# Editing a minibinder against plasmid maintenance system killer

The target is the bacterial plasmid maintenance system killer protein.

Target sequence: MIENFKDRRLKRLYERADRSKIQADLVDKVERILARLEQALVIEDMDLPGYRLHSLKGDLKGFWSVSISGNWRVIFRFENGKARDVEMIDYH

Starting binder sequence: ETVERYLADLPGPVDDETGRRLVRRAKRFVAENPDSPEKAGAMFYFLSLLVRRTENEEIRAAIKKLTSELLKIPGVVAASLKALREARARQ

The predicted pose of the binder on its target:
């Protein structure tokens, strides 16, 4: 279950169906990731083909990452069936 | 539709017999409505509620398998989010 967003683009998409703030070629995959994340009970529920689920290090310690396309990721904290601080980033 | 209304307000944990019956009904509902992303999306939202109401791992696995298939349907995610927003507006 998604508890909150750090990223206003994702919040507007999820709560208001506002697709205009996200690149058109990414937005369908982002929606699928968010819908799966809403359902997730344990982090392994996000371990789907093509998602490349992994934990992050350093300044992003405590976050998980799933792939959108190219270098684009959805990152989030996950504990007790709740996703927090959900954000999309362009990672190089 | 009737399944969606009946289960939108799940009060708490469901037993294994009820959980299995609800998953079967969800599968049948989707199969009977193959051309409706709106009905599939509403069922995805319902299954996201049901998966949190059971502790049975076989039922959870069945739900996850069904929702993974539903995610492949164009428009199902948008319809699921609409159902979520409508449920929140009832508050």
């Amino acid at each position: 279950m998604i508890e909150n967003f750090k990223d206003r683009r994702l919040k507007r998409l999820y709560e208001r169906a506002d697709r205009s703030k996200i690149q058109a070629d990414l937005v369908d995959k982002v929606e699928r990731i968010l819908a799966r994340l809403e359902q997730a009970l344990v982090i392994e529920d996000m371990d789907l083909p093509g998602y490349r689920l992994h934990s992050l290090k350093g300044d992003l310690k405590g976050f998980w990452s799933v792939s959108i396309s190219g270098n684009w990721r959805v990152i989030f904290r996950f504990e007790n069936g709740k996703a927090r601080d959900v954000e999309m980033i362009d990672y190089h | 539709e009737t399944v969606e209304r009946y289960l939108a307000d799940l009060p708490g944990p469901v037993d294994d017999e009820t959980g299995r019956r609800l998953v079967r009904r969800a599968k049948r509902f989707v199969a009977e409505n193959p051309d409706s992303p709106e009905k599939a999306g509403a069922m995805f939202y319902f299954l996201s509620l049901l998966v949190r109401r059971t502790e049975n791992e076989e039922i959870r696995a069945a739900i996850k398998k069904l929702t993974s298939e539903l995610l492949k349907i164009p428009g199902v995610v948008a319809a699921s989010l609409k159902a979520l927003r409508e449920a929140r507006a009832r508050q």

All structures and outcomes here are computed predictions, not measurements, and real binding may differ.

## Trial 1: R88V

How does the binder edit R88V affect affinity? Predicted affinity falls relative to the template, the best design so far. On helix 5, R88 only grazes target Y14 and E15, so its contacts explain little, and the variant cannot be placed reliably. Valine's poor fit to helices may contribute.

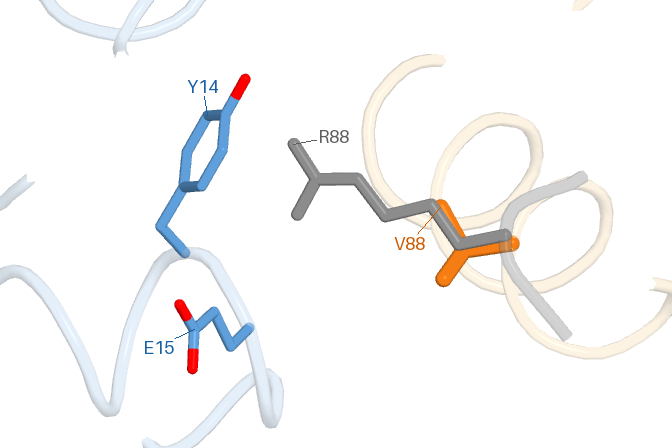
R88V near target Y14 and E15, with the old side chain gray, the new one orange and target residues blue. Only one of the repeated predictions is pictured each time, with dashes for its possible hydrogen bonds; a bond that most other predictions lack is treated as absent in the text.

## Trial 2: V51P

Is V51P a good or bad idea for binding? A bad one: predicted binding drops sharply. V51, on helix 3, rests against target L41, while the variant has no dependable pose. Proline lacks a backbone NH and probably distorts the helix carrying this hydrophobic contact.

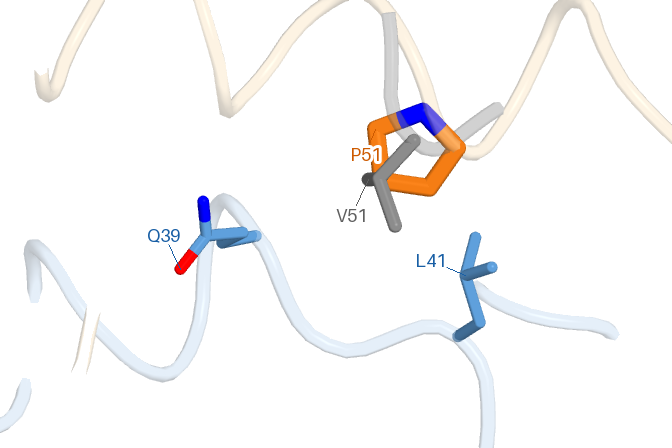
V51P with target Q39 and L41.

## Trial 3: S48K and L50A

Would you expect S48K with L50A to destabilise the complex? Yes, it is predicted to be much less stable. On helix 3, S48 sits against target Q39, and L50 makes no lasting target contact. The variant's placement is uncertain. Lysine may crowd the interface, or alanine may loosen the binder's own packing; the trial cannot separate these effects.

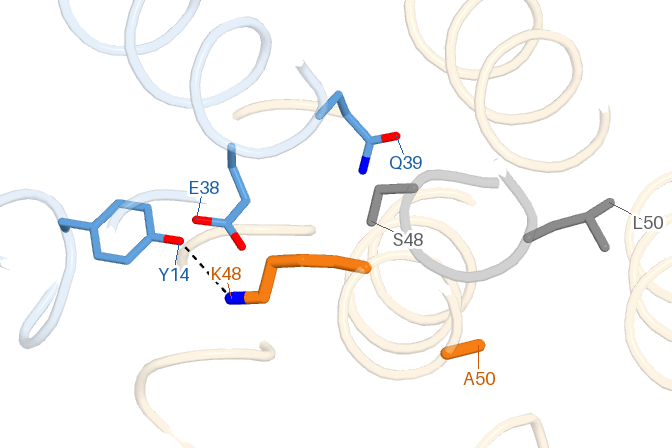
S48K and L50A with target Y14, E38 and Q39.

## Trial 4: L81P and R85L

Is the version with L81P and R85L a better binder than the template? No, it is predicted to be poorer. On helix 5, L81 touches target Y14, while R85 hydrogen-bonds to the backbone of target L13 and Y14. No reliable pose emerges for the variant. Proline may bend the helix, and leucine's side chain cannot form hydrogen bonds, so either edit could be responsible.

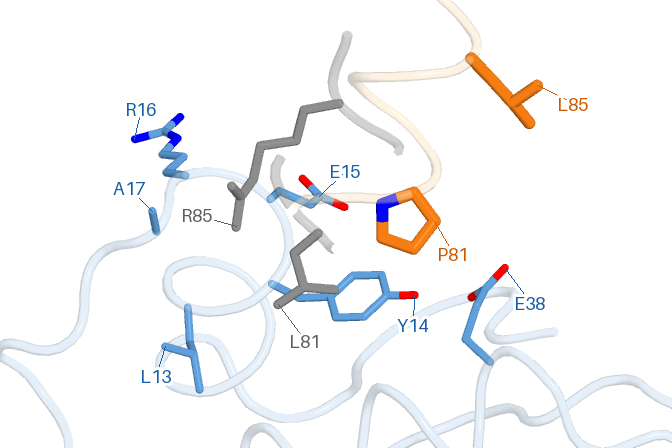
L81P and R85L, laid onto the template's pose, with target L13 to A17 and E38.

## Trial 5: R85I

What does R85I do to affinity? Predicted affinity decreases. Besides bonding to the target backbone, R85 lies against target E15 and A17. Isoleucine's contacts are uncertain, but it is shorter and nonpolar, which suggests that arginine's reach and hydrogen-bond donors matter at the end of this target helix.

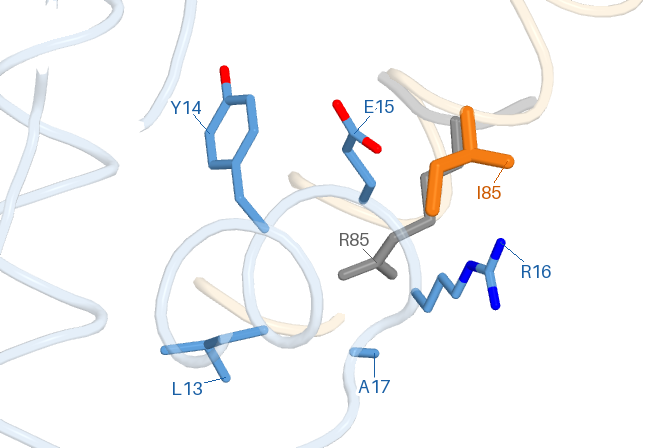
R85I beside target L13 to A17.

## Trial 6: F44Y and S48K

Is pairing F44Y with S48K a good move for binding? No, modelled binding falls steeply. In the template, these helix 3 residues meet target A35 and Q39, respectively; how the variant sits is unclear. Both trials containing S48K fare very poorly, casting suspicion on the long, charged lysine, though neither isolates it.

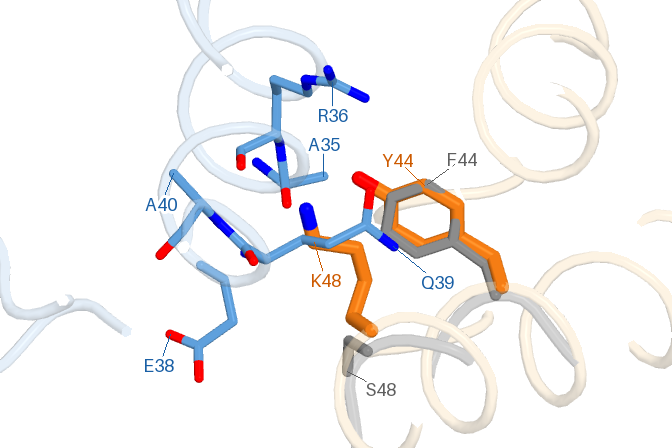
F44Y and S48K, overlaid on the template's pose, with target A35, R36 and E38 to A40.

## Trial 7: R52V

Is R52V likely to destabilise the complex? Yes, predicted stability declines, and the starting design remains the template. R52, on helix 3, hydrogen-bonds to the backbone of target E38 and leans on target L41. The variant has no trustworthy pose, but valine's short, nonpolar side chain cannot supply that bond, a plausible cause of the decline.

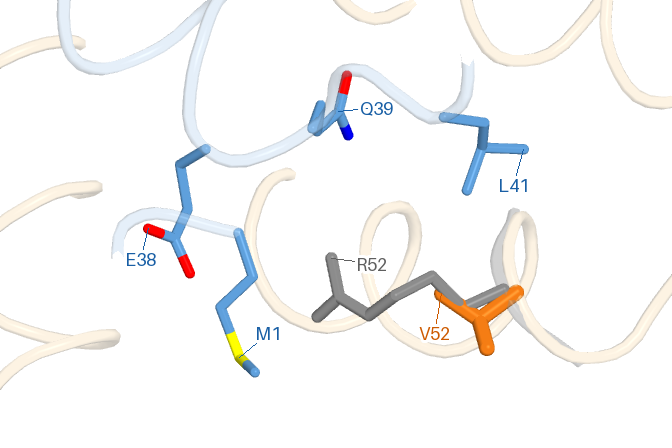
R52V with target M1, E38, Q39 and L41.

## Trial 8: T67S

Does T67S make a better binder than the template? Yes, it is predicted to be far better and becomes the new template. On helix 4, T67 both presses against target Q39 and hydrogen-bonds to it. Serine keeps the bond without the packing. Binder S48 also gains a hydrogen bond to target Q39, and the backbone of binder L71 gains one to target R32. Removing a methyl group while keeping the hydroxyl may let the helices settle more comfortably around the glutamine.

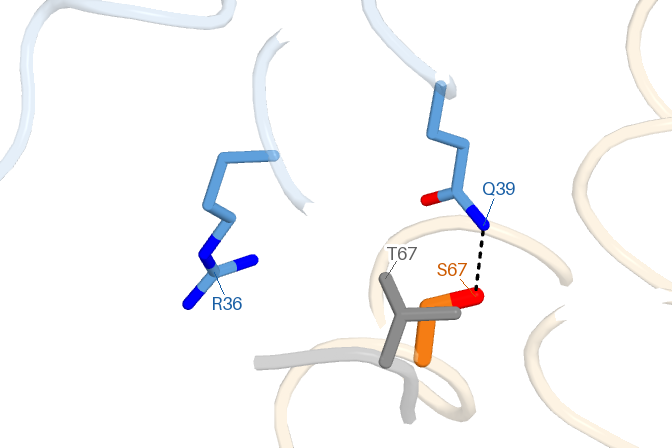
T67S with target R36 and Q39.

## Trial 9: V77A

How does affinity respond to V77A? Predicted affinity rises greatly, and the edit joins T67S in the template. On helix 5, alanine lies against target E31 and R32, as valine does.

The contact changes are elsewhere. Binder R88 now packs against and hydrogen-bonds to target Y14, and the backbone of binder K64 bonds to target R36. Hydrogen bonds from binder S68 to target R36 and from the binder's L71 backbone to target R32 disappear. Alanine, small and well suited to helices, may let helix 5 seat better.

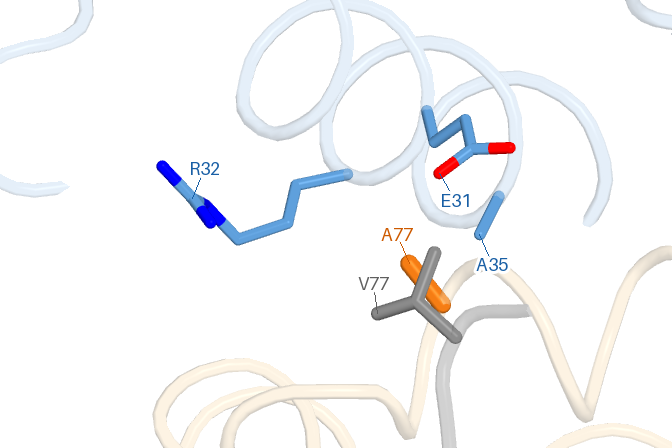
V77A with target E31, R32 and A35.

## Trial 10: R88M

Is R88M good or bad for binding? Neither: predicted binding holds about steady, and the template keeps arginine. R88 has a hydrogen bond and packing with target Y14, plus a salt bridge to target E38, whereas methionine makes no persistent contact. These interactions therefore seem dispensable here.

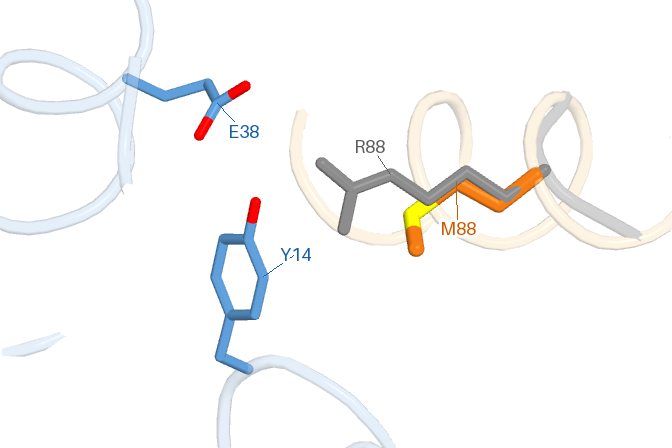
R88M with target Y14 and E38.

## Trial 11: R85H and R88V

Would R85H with R88V destabilise the complex? Yes, the predicted loss of stability is large. Histidine trades arginine's bonds to the backbone of target L13 and Y14 for one to the backbone of target E15, and loses touch with target A17. Valine gives up target Y14 and E38. Since methionine is tolerated at binder position 88, lost contacts there seem an insufficient explanation; the histidine and valine's low helix propensity may both contribute.

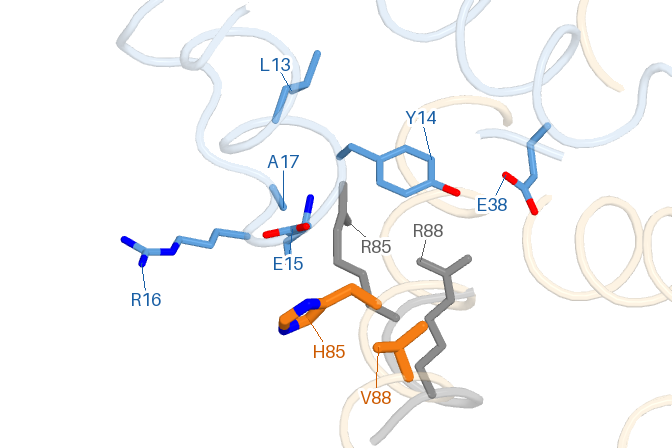
R85H and R88V with target L13 to A17 and E38.

## Trial 12: K64L and L71S

Does the version with K64L and L71S outperform the template? No, it is predicted to bind far more weakly. Both edits lie on helix 4. L64 keeps the bond from its backbone to target R36 and touches target Q39 and D45, but lacks lysine's salt bridge to D45. S71 loses leucine's packing against target R36 and only brushes target R32. Lost charge pairing, lost packing or both could be the cause.

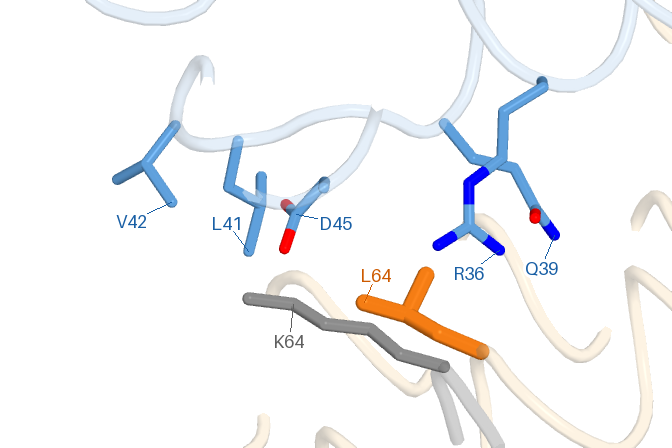
K64L with target R36, Q39, L41, V42 and D45.

## Trial 13: L10N and A40L

What effect do L10N and A40L have on affinity? Predicted affinity increases, and both edits enter the template. Binder position 10 is in a loop and position 40 is on helix 3. Neither holds a target contact before or after, so contacts do not explain the gain, and neither edit can be credited alone.

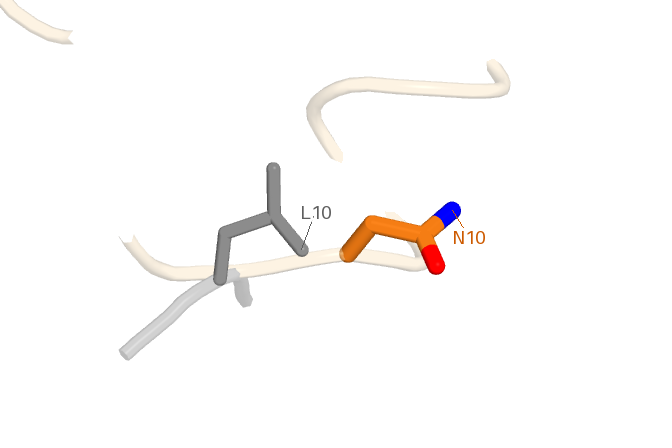
L10N, with no target residue close enough to draw.

## Trial 14: R85H

Is R85H by itself a good idea for binding? No, predicted binding drops, so the template keeps R85. Histidine again touches target E15 and bonds to its backbone, without arginine's hold on target L13, Y14 and A17. Together with R85I, this suggests that the position needs arginine's length as well as its ability to donate hydrogen bonds.

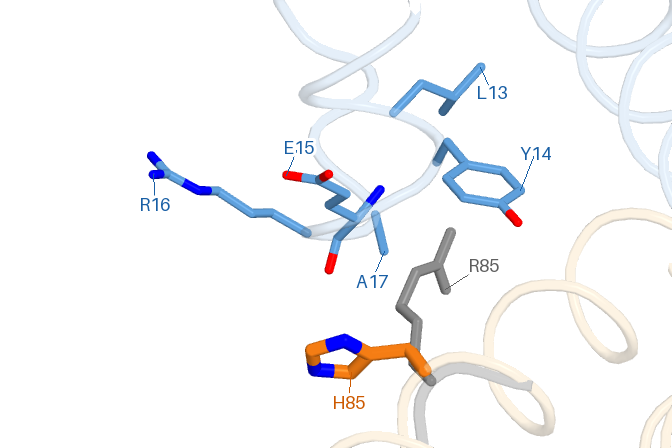
R85H beside target L13 to A17.

## Trial 15: L81Y

Should we expect L81Y to destabilise the complex? Yes, it is predicted to be far less stable. L81 rests on target Y14 and E31. Tyrosine keeps these contacts, reaches target L34 and A35, and hydrogen-bonds to the backbone of target E31 and A35. However, binder L84 loses target E38, and binder R85 loses its contacts with target L13 and A17. The bulky ring may push the rest of helix 5 out of place, costing more than it adds.

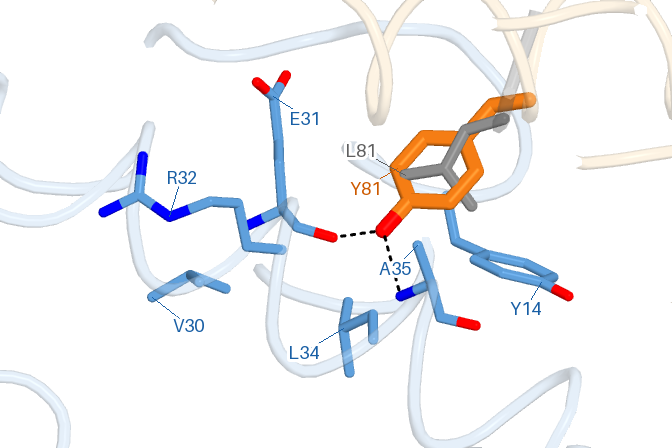
L81Y with target Y14, V30, E31, R32, L34 and A35.

## Trial 16: F44I

Is the F44I version a better binder than the template? No, they are predicted to be on par, so F44 stays. Phenylalanine lies against target A35 and Q39, while isoleucine only skims Q39. Binder L71 and L81 pick up contacts with target A35, which may compensate.

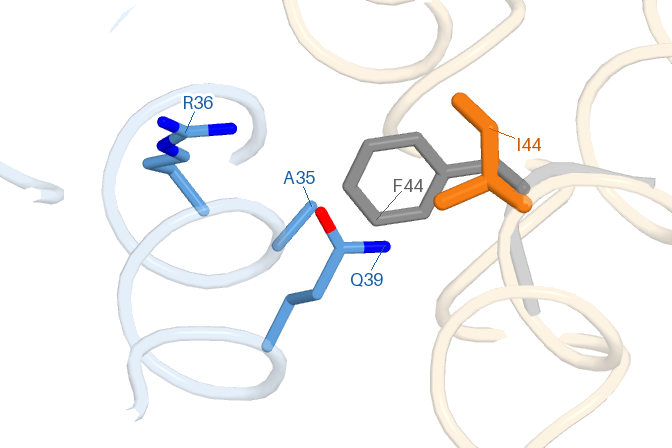
F44I with target A35, R36 and Q39.

## The final design

The best design carries L10N, A40L, T67S and V77A. It has a confidently modelled interface and is predicted to bind far better than the start.

Final sequence: ETVERYLADNPGPVDDETGRRLVRRAKRFVAENPDSPEKLGAMFYFLSLLVRRTENEEIRAAIKKLSSELLKIPGVAAASLKALREARARQ

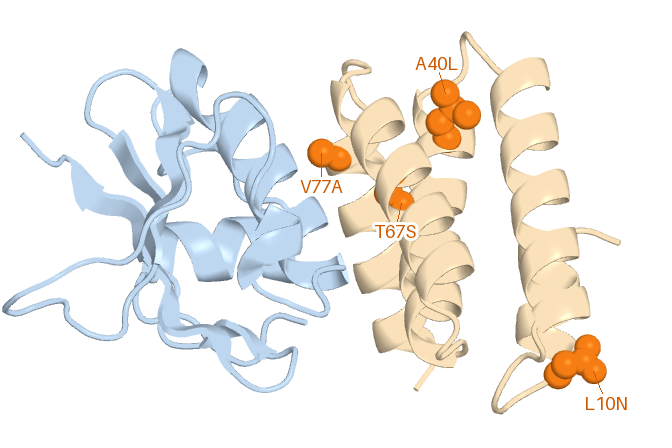
The final complex, with the target pale blue, the binder pale orange and side chains that differ from the start as orange spheres.

## What this target wants from a binder

The predictions favor small side chains facing the target helix that runs through E31 and Q39: serine at binder position 67 to hydrogen-bond with target Q39, and alanine at 77 against target E31 and R32. Serine probably suits binder position 48 too.

They also favor arginine at binder positions 52 and 85, where it reaches the target backbone, and moderately sized hydrophobic residues at 51 and 81, against target L41 and Y14. Binder K64, paired with target D45, and binder L71 appear worth keeping, though they are tested only together, as are the favorable L10N and A40L. Binder positions 44 and 88 tolerate isoleucine and methionine, respectively.

The predictions argue against proline in the binder's contact helices, tyrosine at 81, valine at 88, shorter replacements for R52 or R85, and probably lysine at 48.